# Nanobody replacements against a PepSY-like protein

The target is a PepSY-like domain-containing protein from Phaeodactylibacter sp.

Target sequence: MKILPLVTCFCLLSFWGTAGNGVIPQVVKDAFAQLYPDVDGVDVFWETDKEAVMATFKQHGQLSRAFFDKAGQWRETRIRLYYDQLPRLIRSFLEKQPHDADITFIGKVLRPDGSYIFRIESEFYEEVVIKLIDRQGLLLEEKRIPFTEGLEIY

Starting nanobody, numbered sequentially: EVQLVESGGGTVQPGGSLRLSCEVSGTTVSKQFVGWDRQAPGKQRELVATIYPSGITNYADSVKGRFAISRDKDKNTVYLEMNNLKPEDTAVYYCDVPGVVDYSSDDGDSWGQGTQVTVSS

Backbone model:
Amino acid sequence: MKILPLVTCFCLLSFWGTAGNGVIPQVVKDAFAQLYPDVDGVDVFWETDKEAVMATFKQHGQLSRAFFDKAGQWRETRIRLYYDQLPRLIRSFLEKQPHDADITFIGKVLRPDGSYIFRIESEFYEEVVIKLIDRQGLLLEEKRIPFTEGLEIY
Amino acid sequence: EVQLVESGGGTVQPGGSLRLSCEVSGTTVSKQFVGWDRQAPGKQRELVATIYPSGITNYADSVKGRFAISRDKDKNTVYLEMNNLKPEDTAVYYCDVPGVVDYSSDDGDSWGQGTQVTVSS
Repeated sequence: MKILPLVTCFCLLSFWGTAGNGVIPQVVKDAFAQLYPDVDGVDVFWETDKEAVMATFKQHGQLSRAFFDKAGQWRETRIRLYYDQLPRLIRSFLEKQPHDADITFIGKVLRPDGSYIFRIESEFYEEVVIKLIDRQGLLLEEKRIPFTEGLEIY
Repeated sequence: EVQLVESGGGTVQPGGSLRLSCEVSGTTVSKQFVGWDRQAPGKQRELVATIYPSGITNYADSVKGRFAISRDKDKNTVYLEMNNLKPEDTAVYYCDVPGVVDYSSDDGDSWGQGTQVTVSS
């Protein structure tokens, strides 16, 4: 099992290639500024597709991506973590996974109700595997998505 | 590194009130999501209340109308006002800053020692 945070950061380029660069609604920019008032707007990279608006930014040294709907409703923020930043139970979960999966993202997912979980993305054979894990290391959800033209769920 | 110190717990009778405090260092509370969780013996930790950077608040249904979360920027402190307390509110209460990844604990997901609230007749 390998953690490749820098490579995963550049996987944003493939994500970039599938997302349209349409107009970013002001209501979303306003919602972002209320959530992250210390982030300078010039340091935010905006993307949109048909369902979502995404803000990529840095906070407290961590690359982060906030997800909104087009009406400005905040849905979640993913905070990228390195392996040595993981809680022990999450590291234990990872160490039990097949060693031939290439981990492309590890992060904390912060939700509007104040709760959080962990998200792990990996490539295994010809699939992207997404695992959602609670704070105790319990697997909540696993999705397997076959490789297609740029995955839109990033 | 972020550190959290909870205080203000105690023993009260049903219908009583308490105010919990969470003193935060290493980050600015008005720029973070800050919340209160609680854990009763043998139960899973549950979210009680959250305050957004914007000041918007969210509450668990079981405490809505009885509890109020607030903050004091000058003291870098978050409060939980608990009114009309019931025996089912008995738990250890923890302050929580879920958007931060640099904690003082060994596990990287501990928030603090918590503060005990006991509601007994």

All structures and outcomes here are computed predictions, not measurements.

## P53A + Y103F + D109N

Q: Nanobody P53 rests on target L35, Y103 hydrogen-bonds to target K108, and D109 grazes the target. Is this mutant predicted to bind more strongly than the start?

A: No, more weakly, so the start remains the current lead. No reliable pose emerges to explain why.

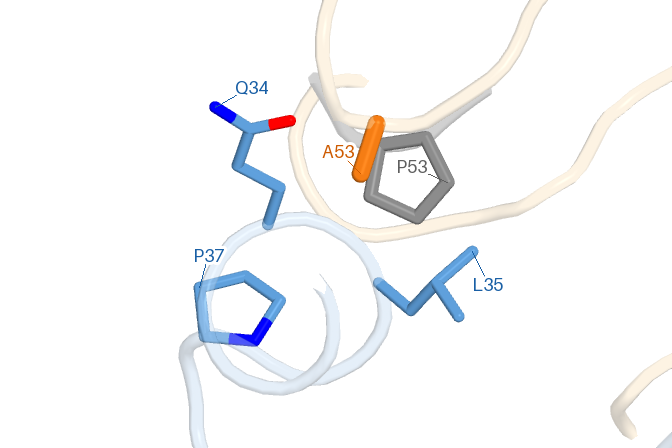
P53A near target Q34, L35 and P37, with the old side chain gray, the new one orange and target residues blue. Dashes in these pictures mark polar contacts in a single prediction; only those that persist from model to model count as bonds in the text.

## D107M

Q: D107 in CDR3 forms a salt bridge with target R88. How does this mutant's predicted affinity compare?

A: It closely matches the current lead, which stays. Methionine makes no lasting contact, so the bridge seems dispensable.

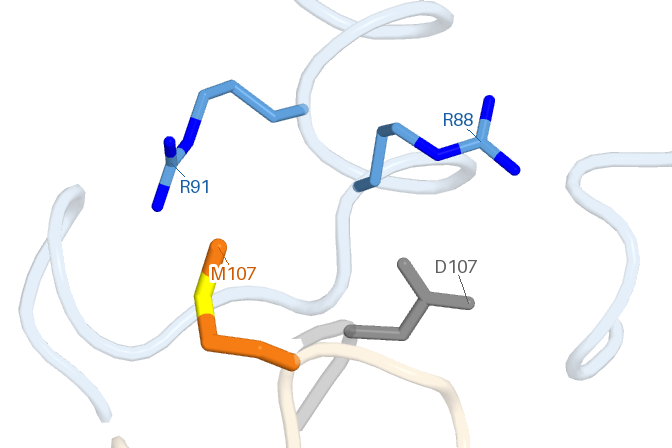
D107M near target R88 and R91.

## P98T + G108K

Q: In CDR3, P98 contacts target L110 and Y116, and its backbone hydrogen-bonds to target K108. Nanobody G108 grazes target P87. Is predicted binding worse?

A: Yes, far worse. The pose is uncertain, and neither replacement can be blamed alone.

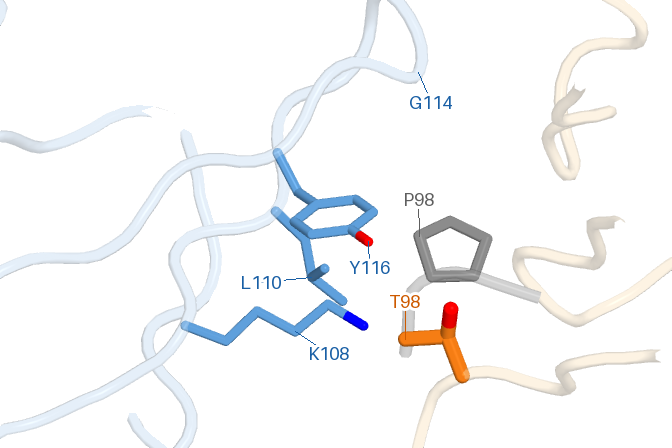
P98T near target K108, L110 and Y116.

## P98I

Q: Only P98, which lies against target L110 and Y116, changes. Is this a predicted improvement or regression in binding?

A: A regression, again without a dependable pose. Proline's rigid ring may hold CDR3 in shape.

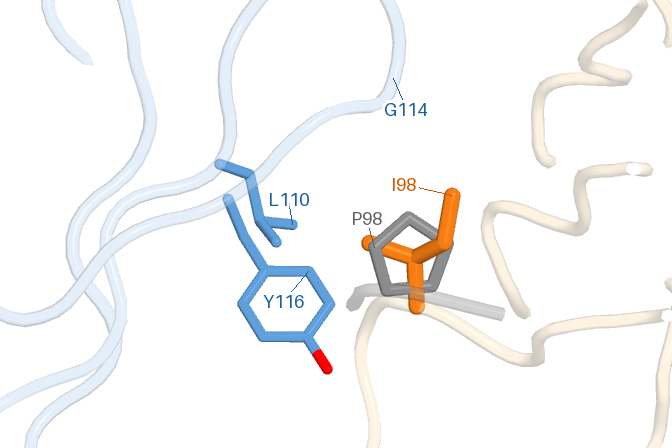
P98I near target L110, G114 and Y116.

## S54T

Q: S54 in CDR2 just reaches target Q34. Is this mutant predicted to be a stronger binder?

A: Yes, far stronger, and it becomes the current lead. Threonine settles against Q34, probably helped by its extra methyl group. Nanobody K31 and V100 gain contacts with target P37 and H60 respectively, while Y103 loses its bond to target K108.

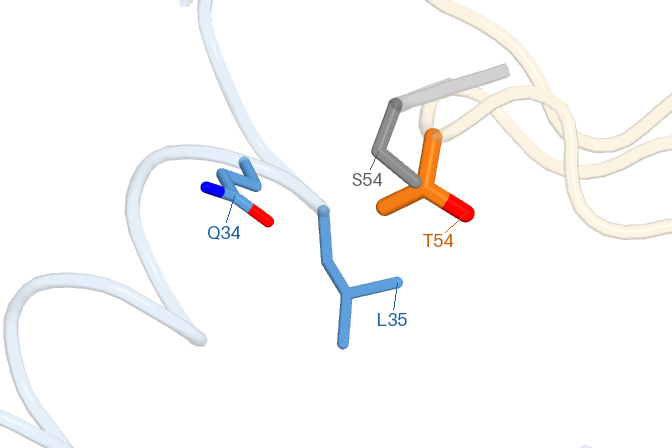
S54T near target Q34 and L35.

## D107V + D109I

Q: D107 now only brushes target P87 and R88, while D109 hydrogen-bonds to target Y116 and pairs with target R135. How does predicted affinity compare?

A: It falls short of the current lead. Valine skims P87 and isoleucine holds no contact. Since D107M is tolerated, losing D109's carboxylate is the likelier cause.

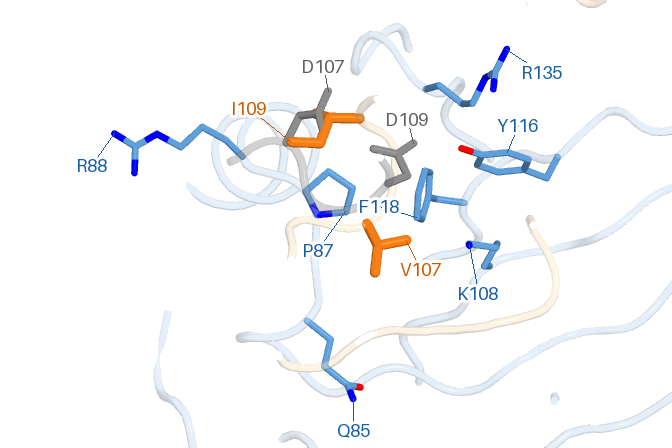
D107V + D109I near target P87, R88, Y116 and R135.

## T54N + P98L

Q: T54 touches target Q34, and P98 meets target K108 and Y116. Is this mutant expected to bind worse?

A: Yes, worse. Leucine retains proline's contacts and asparagine adds target L35, so these contacts don't explain it. Lost proline rigidity would fit the earlier P98 mutants.

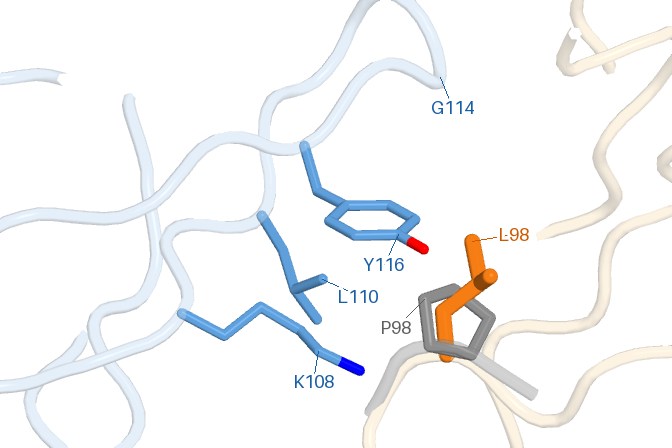
P98L near target K108, L110 and Y116.

## P53A + N58H

Q: In CDR2, P53 sits on target L35, while N58 hydrogen-bonds to target P112's backbone and touches target D113. Does predicted binding improve or regress?

A: It regresses sharply, with no trustworthy pose. Either replacement could disturb how CDR2 sits.

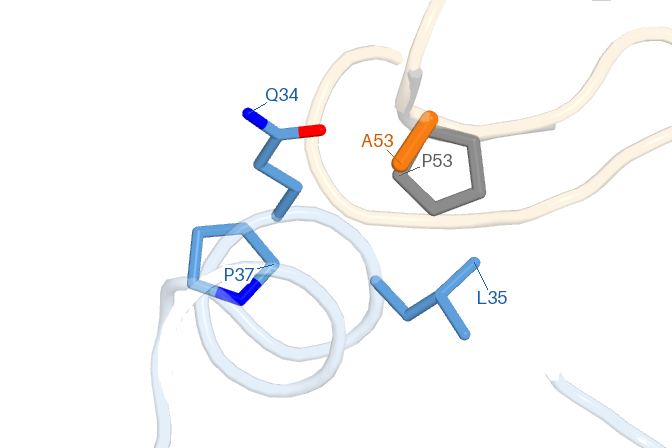
P53A near target Q34, L35 and P37, with the mutant overlaid on the earlier design's pose.

## D109W

Q: D109 hydrogen-bonds to target Y116 and forms a salt bridge with target R135. Is this mutant a stronger binder in the model?

A: No, a weaker one. Tryptophan leans on R135 but makes neither bond, suggesting that bulk cannot substitute for the carboxylate.

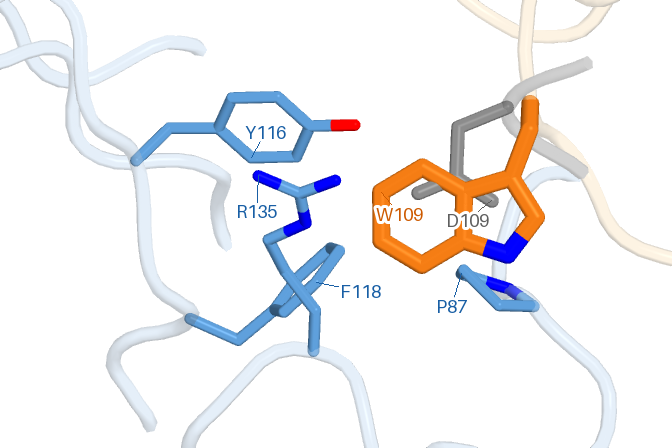
D109W near target Y116 and R135.

## V100I

Q: V100 in CDR3 lies against target H60. How does this mutant compare in predicted affinity?

A: It outperforms the current lead and takes its place. Isoleucine still meets H60, perhaps covering it better, and nanobody D109 gains a backbone hydrogen bond to target R135.

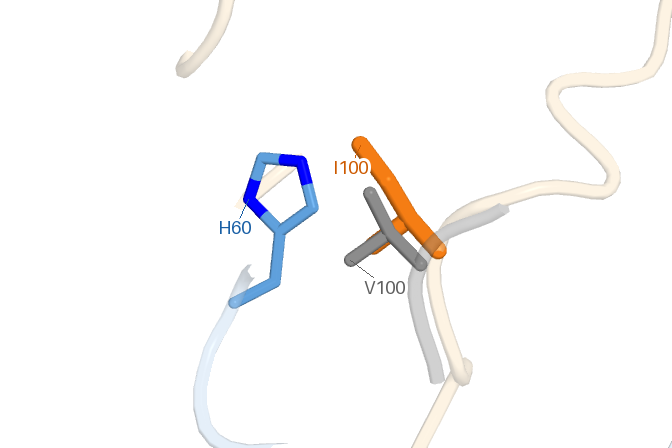
V100I beside target H60.

## Y52F + D107G

Q: Y52 in CDR2 contacts target W74 and P112, hydrogen-bonding to the latter's backbone. D107 again pairs with target R88. Is modelled binding worse?

A: No, it is better, and both replacements are kept. Phenylalanine loses the hydrogen bond but retains the packing and adds target G114. Glycine bonds backbone to backbone with R88, taking over from nanobody D106. The hydroxyl and charge both seem expendable, though either replacement could supply the gain.

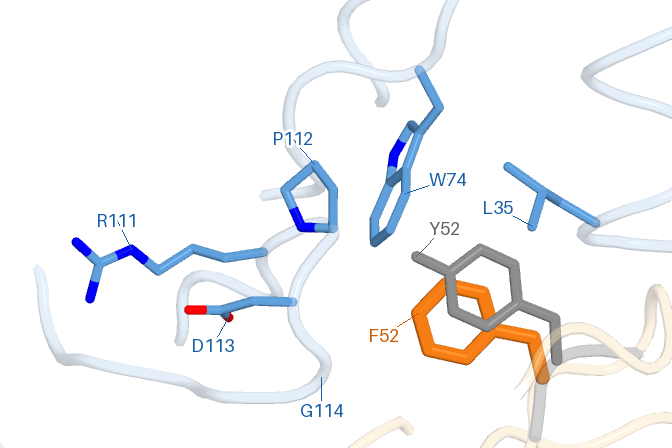
Y52F near target W74, P112 and G114.

## N58D

Q: N58 bonds to target P112's backbone and rests on target D113. Is this mutant a predicted improvement or regression?

A: A large regression. The hydrogen bond disappears, probably because aspartate cannot donate to a backbone carbonyl. Its charge may also repel D113, which it still touches.

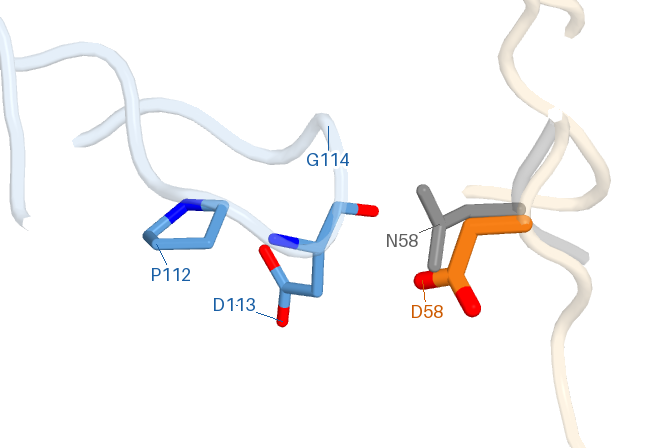
N58D near target P112, D113 and G114.

## K31N + T54N + Y103N

Q: K31 in CDR1 touches target P37 and forms a salt bridge with target D38. T54 contacts target Q34 and L35, and Y103 hydrogen-bonds to target Q62 and Q85. Is predicted binding stronger?

A: Yes, and this mutant becomes the current lead. N31 hydrogen-bonds to D38, N54 adds a backbone-to-backbone bond with Q34, and N103 only grazes Q85. Nanobody F52 and P53 gain contacts with target L35 and P37 respectively. A snugger CDR2 may explain the gain, but no replacement is isolated.

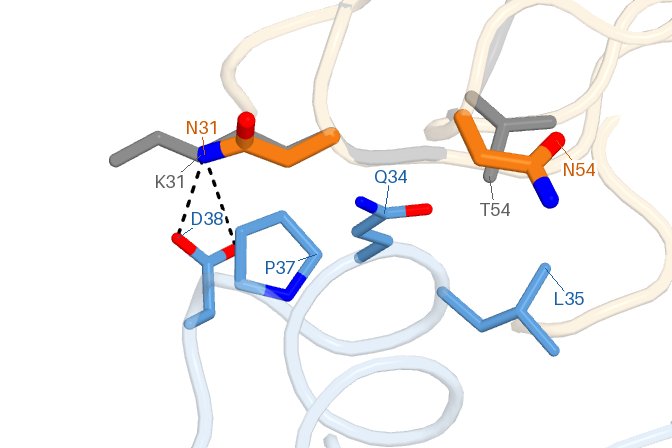
K31N + T54N near target Q34, L35, P37 and D38.

## F33N + P53S + G99L

Q: F33 in CDR1 nestles among target L35, Y36, W74 and L110. P53 meets target L35 and P37, and G99 in CDR3 skims target Q59, H60, I79 and L110. How does predicted affinity compare?

A: It falls far short of the current lead. Serine bonds to L35's backbone and leucine presses on Q59, H60 and I79, but asparagine merely brushes L110. Lost aromatic packing is one plausible cause, though all three may contribute.

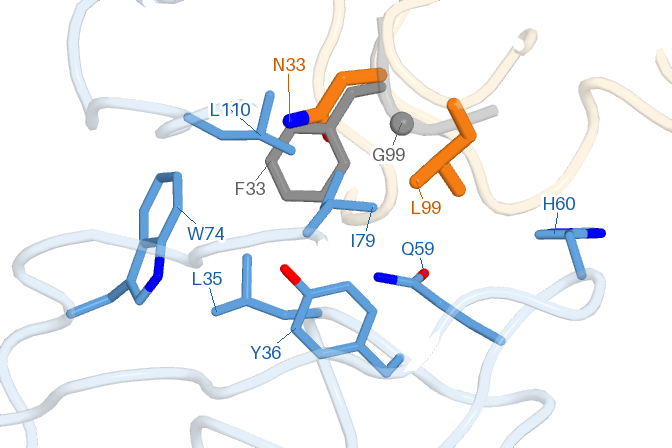
F33N + G99L near target L35, H60, W74, I79 and L110.

## G99A

Q: G99 lightly contacts target Q59, H60, I79 and L110. Is this mutant predicted to bind worse?

A: Yes, worse. Alanine also makes only glancing contact, while nanobody F52 loses target L35 and N54 loses its backbone bond to target Q34. Both losses also accompany the G99L-containing mutant, so a side chain here may shift the nanobody.

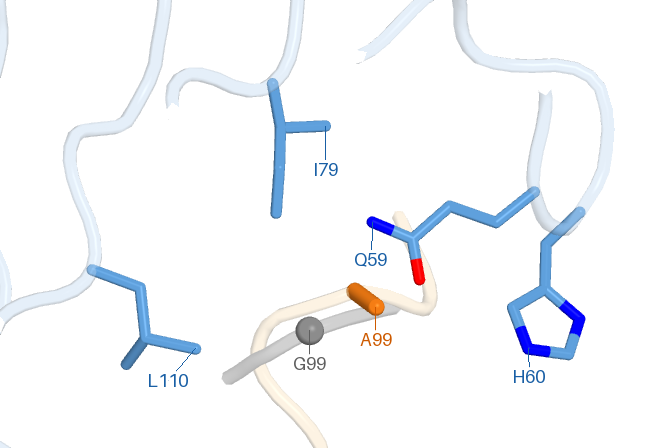
G99A near target Q59, H60, I79 and L110.

## What the target wants from a binder

The best design carries K31N + Y52F + S54N + V100I + Y103N + D107G and is predicted, with a confident interface, to bind far better than the start.

Final sequence: EVQLVESGGGTVQPGGSLRLSCEVSGTTVSNQFVGWDRQAPGKQRELVATIFPNGITNYADSVKGRFAISRDKDKNTVYLEMNNLKPEDTAVYYCDVPGIVDNSSDGGDSWGQGTQVTVSS

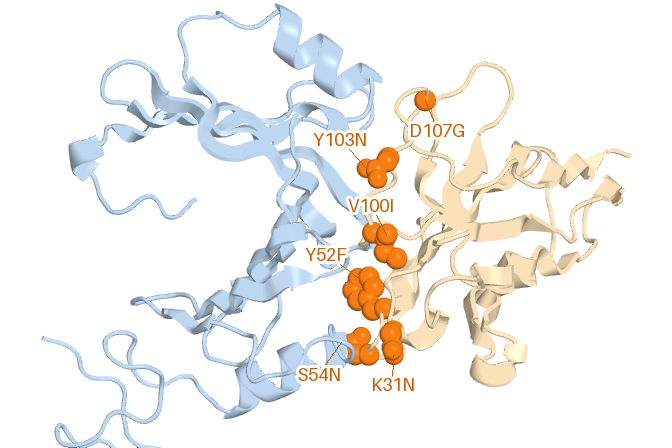
The final complex, with the target pale blue, the nanobody pale orange and side chains differing from the start as orange spheres.

The predictions favor nonpolar rings at nanobody positions 33, 52 and 53, together covering target L35, W74, L110 and P112, and isoleucine at 100 against target H60. They also favor a hydrogen-bond donor at 58 for target P112's backbone, aspartate at 109 for target Y116 and R135, and threonine or asparagine at 54 beside target Q34. In CDR3, proline at 98 and glycine at 99 are preferred, probably for loop shape and fit.

The salt bridges from nanobody positions 31 and 107 appear optional. The predictions argue against an acid at 58, hydrophobic residues at 109, a side chain at 99, and replacing P98.